Researcher: A methionine lies on the helical face of the target, a DUF2007 domain-containing protein from Gammaproteobacteria. The binder is a nanobody, numbered sequentially along its chain.

Target: MKPVYHPQNTIEAHLIRGMLAQQGIECVIQGEYLQGGLGELPMAGTLAVLVSENTFDSAREIIASYEQSLLA

Starting nanobody: QVQLVEYGGGSVQAGGYLRLSCVASGSISSFFWLGWYRQAPGKERELVASIDDSGEPLYADSVKGRFTISRDNAKNTVYLQMNSLKPEDTAVYYCAALSLKDFPKLYWGQGTQVTVSS

The predicted pose of the binder on its target:
Amino acid sequence: MKPVYHPQNTIEAHLIRGMLAQQGIECVIQGEYLQGGLGELPMAGTLAVLVSENTFDSAREIIASYEQSLLA
Amino acid sequence: QVQLVEYGGGSVQAGGYLRLSCVASGSISSFFWLGWYRQAPGKERELVASIDDSGEPLYADSVKGRFTISRDNAKNTVYLQMNSLKPEDTAVYYCAALSLKDFPKLYWGQGTQVTVSS
Repeated sequence: MKPVYHPQNTIEAHLIRGMLAQQGIECVIQGEYLQGGLGELPMAGTLAVLVSENTFDSAREIIASYEQSLLA
Repeated sequence: QVQLVEYGGGSVQAGGYLRLSCVASGSISSFFWLGWYRQAPGKERELVASIDDSGEPLYADSVKGRFTISRDNAKNTVYLQMNSLKPEDTAVYYCAALSLKDFPKLYWGQGTQVTVSS
């Protein structure tokens, strides 16, 4: 699993997941899983969207298009 | 080509309410996702509310319980009901839409100013 994007908050993380899922790419949102096991707060800016190494290049292409749209 | 136009911005006192609307038009046949971003002076643009094609809403923690997003599919319009407004809600609010048919691309409105004075 490789990080492909670092969302600002959980709502953006779910947008990215939805975008990738529409293209058949599964992902995991890291940072939502830290609360139960270590008794600690997630650190600000620690959210990450992870994809398999097999799908990383395809996912990056989709996300690069999204990122370019943010700058418009 | 997609066009988005925001309505309903303005100035209110803290504790007040506003309802924003965003009318989508153009050549796009359907939107996968619709949302509201805001940008305060000197800050990055922040996604505050979204609604997907199934009608499922999501909210940033800073607005949860105060803001409500909804959509009218017949009019291609998305709404943001903003209640219990606070000075920290002051920002330019942008409507955004995502279409996957042309490439994953986020389309933007021009923005509408919301000002909340104490």

How does the nanobody meet that methionine, Met19?

Modeller: Every structure and binding effect here is computed, not measured. The binder's CDR3 loop covers Met19 and the target helix running from Ile62 to Leu70. CDR1 lies against the target's Leu15, Gly18 and Gln22, and CDR2 reaches its Ile11 and His14.

Researcher: The first trial changes the binder by W33L+Y59L. Trp33 in CDR1 rests on the target's Leu15, and Tyr59 in CDR2 grazes its Ile11. Positive, negative or null for predicted affinity?

Modeller: Most likely positive, by a large margin, making this the running best. Both leucines keep those contacts, while the binder's Leu100, Pro104 and Leu106 gain the target's Met19, Tyr66 and Leu70, respectively. Less bulk may let CDR3 settle closer, though neither change can be credited alone.

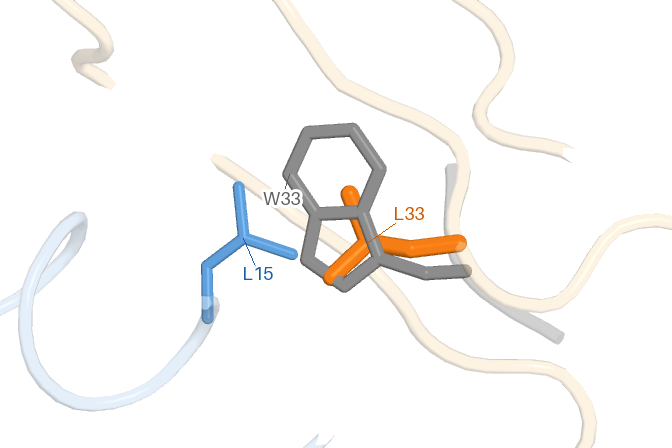
W33L beside the target's Leu15, with the old side chain gray, the new one orange and target residues blue. Only one of the repeated predictions is pictured each time, with dashes for its possible hydrogen bonds; the text counts only contacts that most of the models share.

Researcher: In L58F+L100Y, Leu58 in CDR2 starts against the target's Ile11, and Leu100 in CDR3 against its Met19 and Gln22. The predicted effect?

Modeller: Negative, and strongly so. No reliable bound arrangement emerges. Either aromatic ring might crowd a spot that suits leucine.

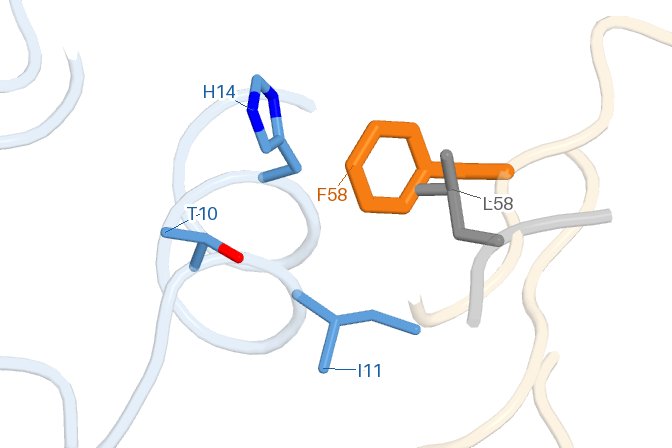
L58F with the target's Thr10, Ile11 and His14.

Researcher: Report the expected outcome of F103I+P104L, both in CDR3. Phe103 brushes the target's Ser65, and Pro104 sits on its Met19, Ile62, Ser65 and Tyr66.

Modeller: Likely much impaired relative to the running best, with the binder's placement uncertain. Both new residues are hydrophobic, so the trouble may be shape, or the loss of proline's backbone restraint.

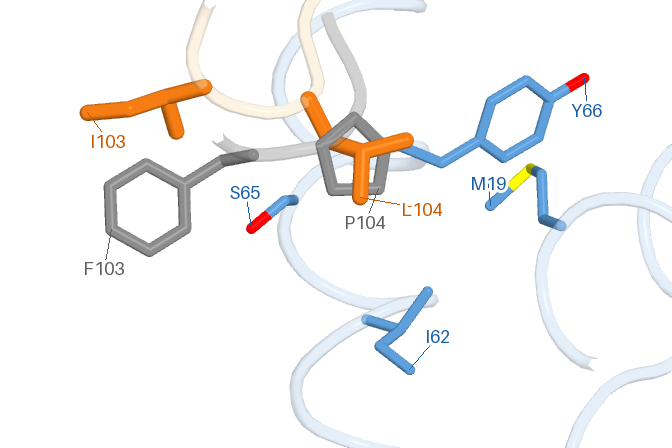
F103I+P104L laid onto the earlier design's pose, with the target's Met19, Ile62, Ser65 and Tyr66.

Researcher: Take S54D+L59Y in CDR2, where Ser54 has no lasting target contact and Leu59 skims the target's Ile11. True or false: the predictions favor it?

Modeller: False; predicted binding is about the same, and the running best stays. Asp54 finds no steady partner, and Tyr59 also just skims Ile11. Since tyrosine returns at no apparent cost, W33L probably drove the earlier gain.

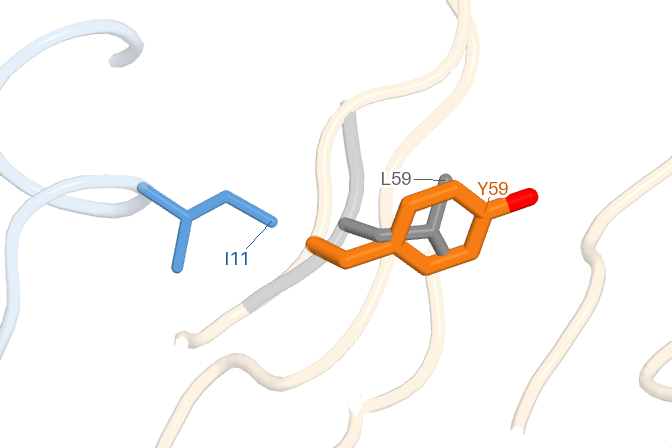
L59Y beside the target's Ile11.

Researcher: Say we make P104G+L106F. Pro104 covers the target's Met19, Ile62, Ser65 and Tyr66. Leu106, also in CDR3, lies against its Tyr66, Ser69 and Leu70, with a backbone hydrogen bond to Ser69. Gain, loss or no real change?

Modeller: A large predicted loss, with no dependable pose. Glycine removes packing surface and loosens the loop, while phenylalanine adds bulk. Either could be responsible.

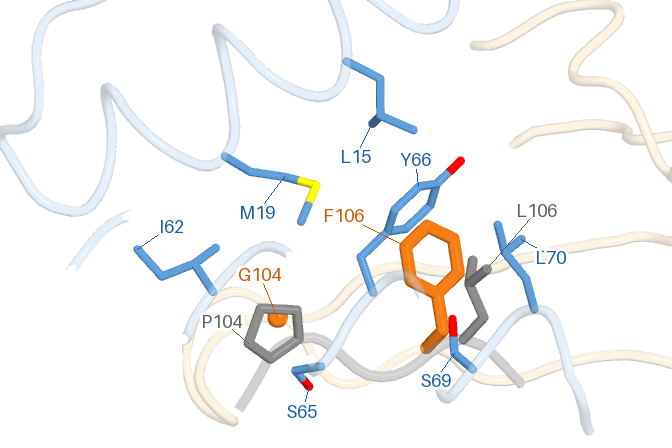
P104G+L106F with the target's Leu15, Met19, Ile62, Ser65, Tyr66, Ser69 and Leu70.

Researcher: Rate P104V+L106D, which replaces the same proline and leucine along the target's Tyr66 helix.

Modeller: Strongly negative for predicted affinity, and the complex is poorly defined. Aspartate would put a charge against the target's Tyr66 and Leu70, which is plausibly costly, though valine may also distort the loop.

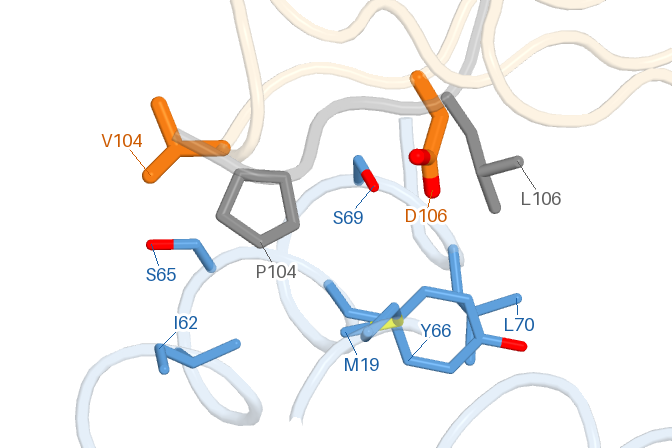
P104V+L106D laid onto the earlier design's pose, with the target's Met19, Ile62, Ser65, Tyr66, Ser69 and Leu70.

Researcher: L59Y+L106F alters the leucine grazing the target's Ile11 and the one against its Tyr66, Ser69 and Leu70. What is the modelled effect?

Modeller: Very negative, without a trustworthy pose. L59Y appeared harmless alongside S54D, so suspicion falls on Phe106, whose flat ring may fit worse than a branched leucine.

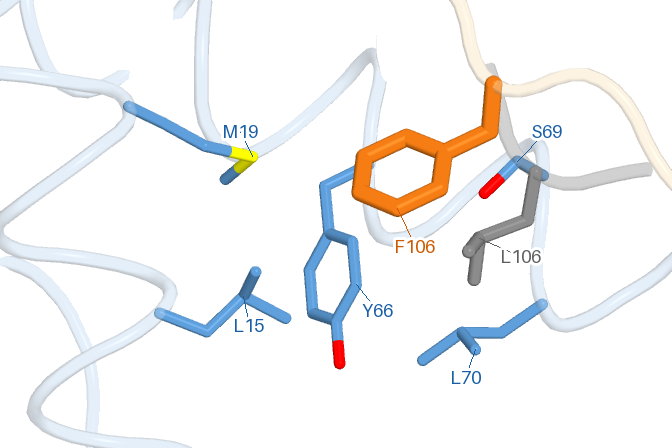
L106F with the target's Leu15, Met19, Tyr66, Ser69 and Leu70.

Researcher: What is expected of F32N+P104M? Phe32 in CDR1 lies over the target's Gly18 and Gln22, and Pro104 over its Met19, Ile62, Ser65 and Tyr66.

Modeller: Likely far weaker than the running best. Asn32 loses steady contact, and Met104 touches the target's Met19, Gln22 and Ile62. The binder's Leu34 picks up the target's Leu15, but Leu33 and Leu98 leave it, and Leu100 leaves Met19. Glycine exposes a flat patch of helix that a small polar residue probably covers poorly.

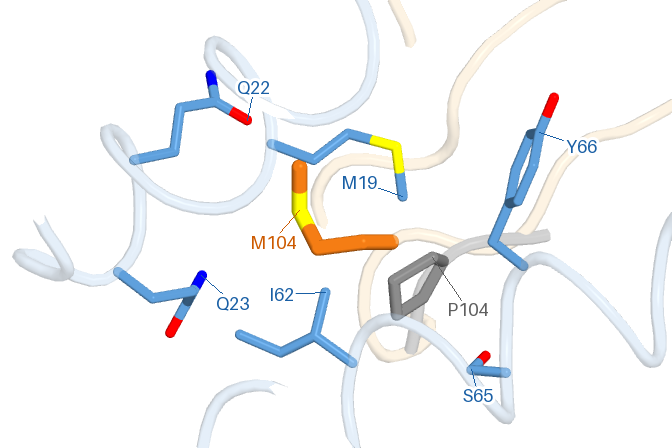
P104M with the target's Met19, Gln22, Gln23, Ile62, Ser65 and Tyr66.

Researcher: F32W+P104F replaces the same pair, the ring over the target's Gly18 and the proline on its Met19. True or false: binding should benefit?

Modeller: True; predicted binding plainly improves, and this becomes the running best. Trp32 spans the target's Leu15, Gly18, Met19 and Gln22, while Phe104 meets its Met19, Gln22, Gln23 and Ile62. The binder's Phe103 gains packing on Ile62 and a backbone hydrogen bond to Ser65, although Leu98 leaves Leu15 and Leu100 leaves Met19. Broad rings probably suit the surface around that methionine, but their contributions can't be separated.

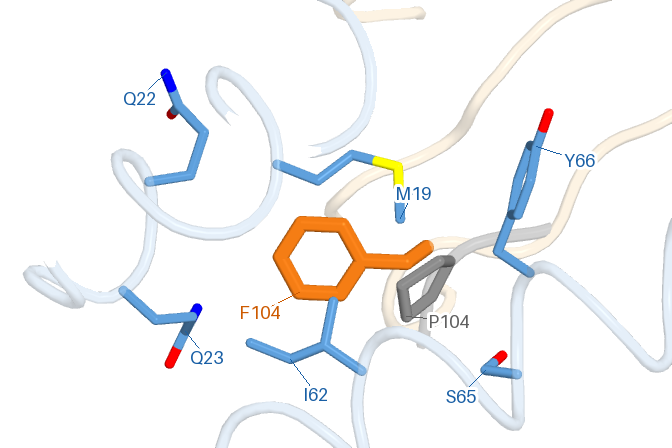
P104F with the target's Met19, Gln22, Gln23, Ile62, Ser65 and Tyr66.

Researcher: Suppose L106R comes alone, replacing the leucine on the target's Tyr66, Ser69 and Leu70. Gain, loss or no real change?

Modeller: A large computed loss, with no settled binding position. This isolates position 106, where a long, charged side chain apparently can't replace compact nonpolar packing.

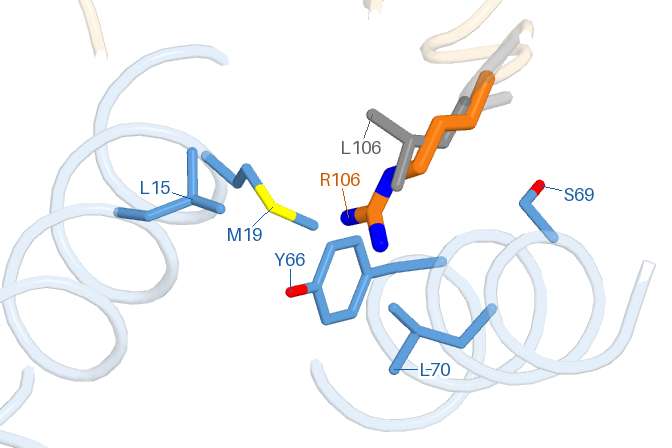
L106R laid onto the earlier design's pose, with the target's Leu15, Met19, Tyr66, Ser69 and Leu70.

Researcher: Rate F104Q for predicted affinity. Phe104 contacts the target's Met19, Gln22, Gln23 and Ile62.

Modeller: Most likely negative, and by a lot. Gln104 lies against the target's Ile62 and Ser65 and forms a backbone-to-backbone hydrogen bond with Tyr66, but leaves Met19. The binder's Trp32 also loses Leu15, and Phe103 loses the target's Glu61. The new bond seemingly can't repay the lost hydrophobic cover.

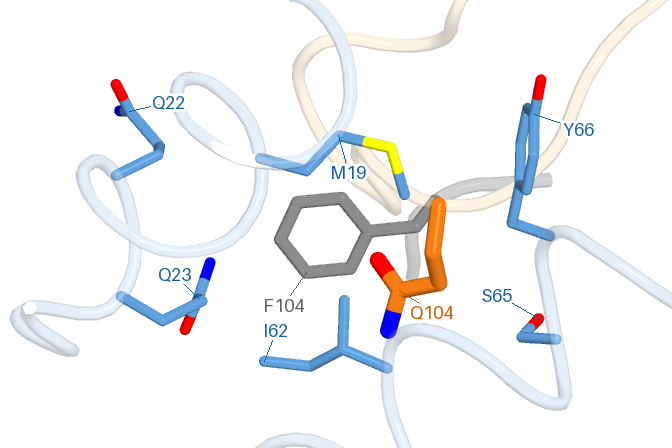
F104Q with the target's Met19, Gln22, Gln23, Ile62, Ser65 and Tyr66.

Researcher: Consider F103V+K105D in CDR3. Phe103 rests on the target's Glu61 and Ile62, its backbone bonded to Ser65, while Lys105 brushes Ser65 and Ser69. The prediction?

Modeller: Negative, heavily. Both new residues merely graze Ser65. Valine is probably too short to replace the ring, and reversing the charge near the target's Glu61 may add to the cost.

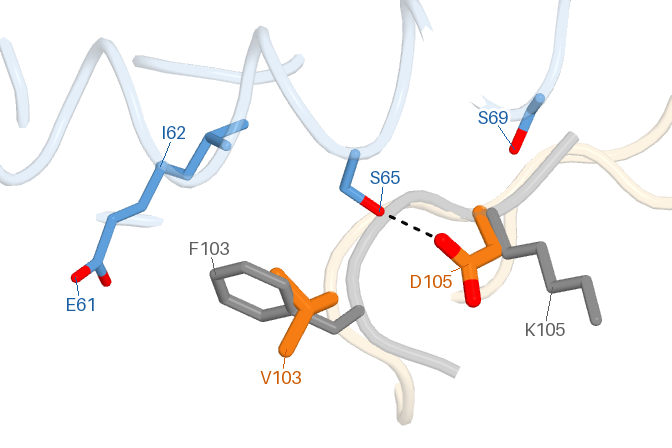
F103V+K105D with the target's Glu61, Ile62, Ser65 and Ser69.

Researcher: Report the expected outcome of L58F+F104M. Leu58 touches the target's Ile11, and Phe104 its Met19, Gln22, Gln23 and Ile62.

Modeller: Likely much impaired. Both replacements keep those partners, and the binder's framework Leu47 loses the target's Glu12. The contacts don't explain so large a drop.

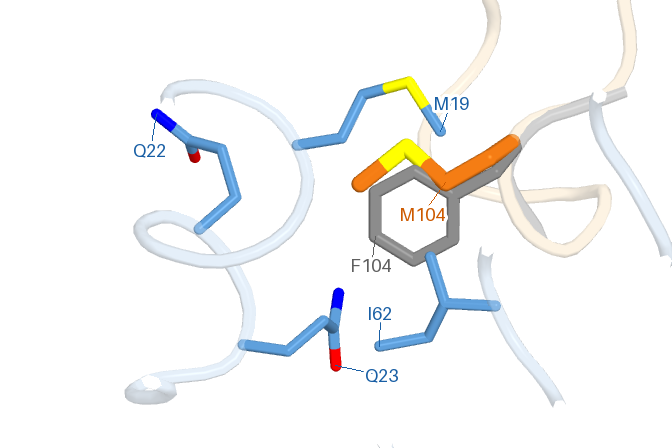
F104M with the target's Met19, Gln22, Gln23 and Ile62.

Researcher: In W32F+L106F, Trp32 starts across the target's Leu15, Gly18, Met19 and Gln22, and Leu106 on its Tyr66, Ser69 and Leu70. True or false: this would favor binding?

Modeller: False; it is predicted to disfavor binding sharply. Phe32 keeps only Gly18 and Gln22. Phe106 reaches the target's Leu15 and retains Tyr66 and Ser69, but gives up Leu70 and the backbone bond. Both changes may contribute.

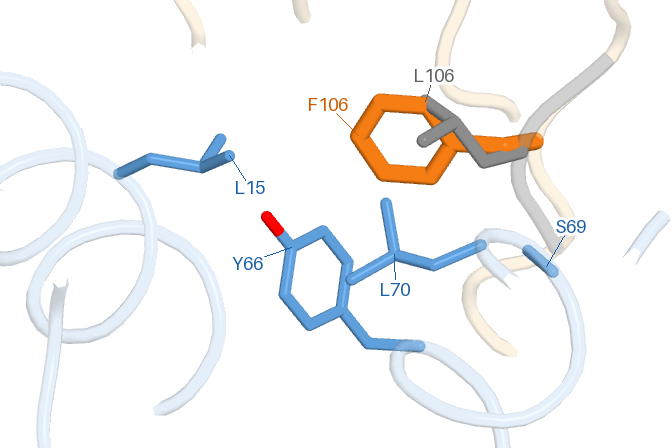
L106F with the target's Leu15, Tyr66, Ser69 and Leu70.

Researcher: Say we make W32F+F103L, replacing the tryptophan that spans the target's Leu15 to Gln22 and the ring on its Glu61 and Ile62. Gain, loss or no real change?

Modeller: A large predicted loss. Phe32 again misses the target's Leu15 and Met19. Leu103 touches Ser65 and keeps the backbone bond, but loses Glu61 and Ile62. Each smaller side chain seems to lack the necessary reach.

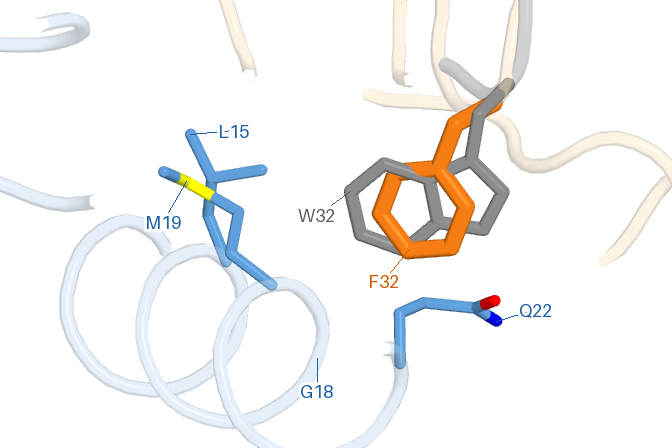
W32F with the target's Leu15, Gly18, Met19 and Gln22.

Researcher: Rate L59R+L98W. Leu59 hardly meets the target's Ile11, while Leu98 in CDR3 sits against its Met19.

Modeller: Strongly negative in the prediction, with no convincing pose. Tryptophan may overfill the already covered space around Met19, although the arginine can't be ruled out.

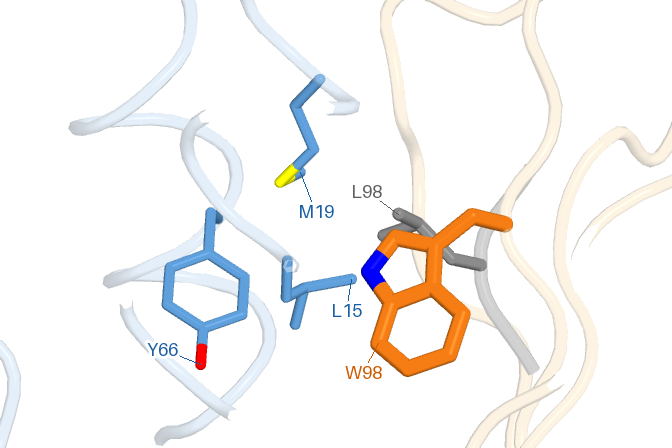
L98W with the target's Leu15, Met19 and Tyr66.

Researcher: F104V+L106Y replaces the ring on the target's Met19, Gln22, Gln23 and Ile62, and the leucine on its Tyr66, Ser69 and Leu70. What is the computed effect?

Modeller: Very negative, and the binder's position is uncertain. Valine may leave a gap while tyrosine crowds the helix, consistent with earlier variants at these positions.

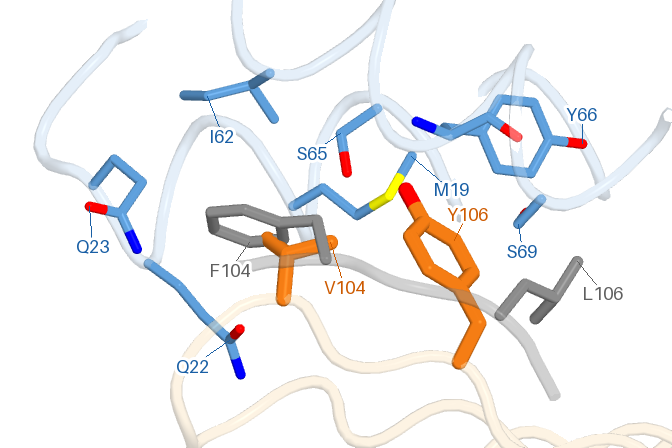
F104V+L106Y with the target's Met19, Gln22, Gln23, Ile62, Ser65, Tyr66 and Ser69.

Researcher: Report the expected outcome of L58D, where the CDR2 leucine rests on the target's Ile11.

Modeller: Likely improved, by a clear margin, and it becomes the running best. Asp58 keeps the contact with Ile11 and adds a hydrogen bond to the target's His14. A short carboxylate can accept a bond from histidine, as neither leucine nor phenylalanine can, which probably explains the gain.

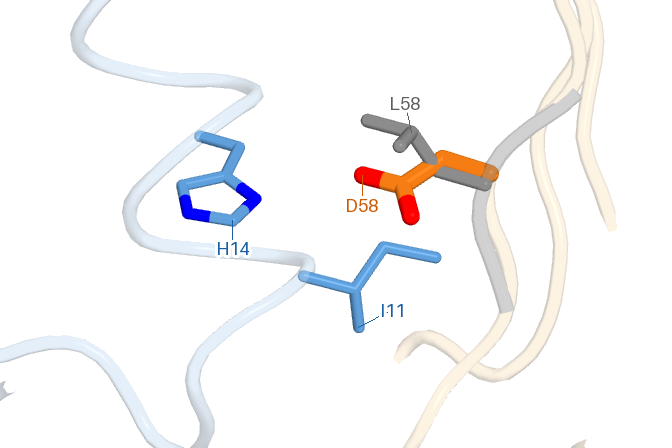
L58D with the target's Ile11 and His14.

Researcher: W32L+L106S replaces the tryptophan over the target's Leu15, Gly18, Met19 and Gln22, and the leucine on its Tyr66, Ser69 and Leu70. True or false: the predictions favor it?

Modeller: False; predicted binding is far worse. Leu32 keeps only Gln22, and Ser106 just brushes Ser69. The binder's Leu98 shifts from Met19 to Leu15, Leu100 gains Met19 and Phe104 gains Ser65, but Phe103 loses Ile62 and its backbone bond. That rearrangement apparently can't make up for the missing packing.

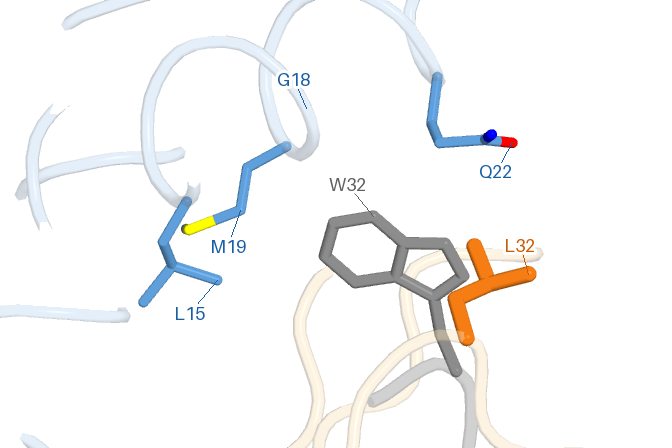
W32L with the target's Leu15, Gly18, Met19 and Gln22.

Researcher: Which design is best overall?

Modeller: The one carrying F32W+W33L+L58D+Y59L+P104F. It is predicted to bind far better than the starting nanobody, with a confidently modelled interface.

Final nanobody: QVQLVEYGGGSVQAGGYLRLSCVASGSISSFWLLGWYRQAPGKERELVASIDDSGEPDLADSVKGRFTISRDNAKNTVYLQMNSLKPEDTAVYYCAALSLKDFFKLYWGQGTQVTVSS

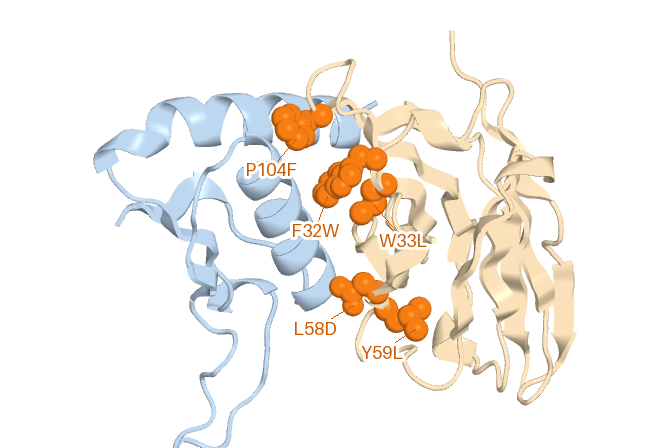
The whole final complex, with the target pale blue, the binder pale orange and side chains that differ from the start as orange spheres.

Researcher: What does this target want from a binder?

Modeller: The predictions favor closely fitted hydrophobic cover around the target's Met19, from the binder's Trp32, Phe104 and Leu98, with Leu33 on the neighboring Leu15 and Leu100 on Gln22. Along the other helix, they favor Phe103 on the target's Glu61 and Ile62, and Leu106 on its Tyr66 and Leu70, with backbone bonds to Ser65 and Ser69. At binder position 58, they favor a short hydrogen-bond acceptor for the target's His14.

The framework, never varied here, contributes too. Its Tyr37, Glu44, Leu47 and Trp108 hydrogen-bond to the target's Tyr66, Gln8, Asn9 and Ser69, respectively. Binder positions 54 and 59 appear more tolerant.

The predictions disfavor smaller side chains at binder positions 32 and 103, trading the ring at 104 for a polar or aliphatic residue, larger rings at 58, 98 or 100, and charged, aromatic or small replacements for Leu106. Most of those warnings rest on paired changes, so the firmest are against glutamine at 104 and arginine at 106.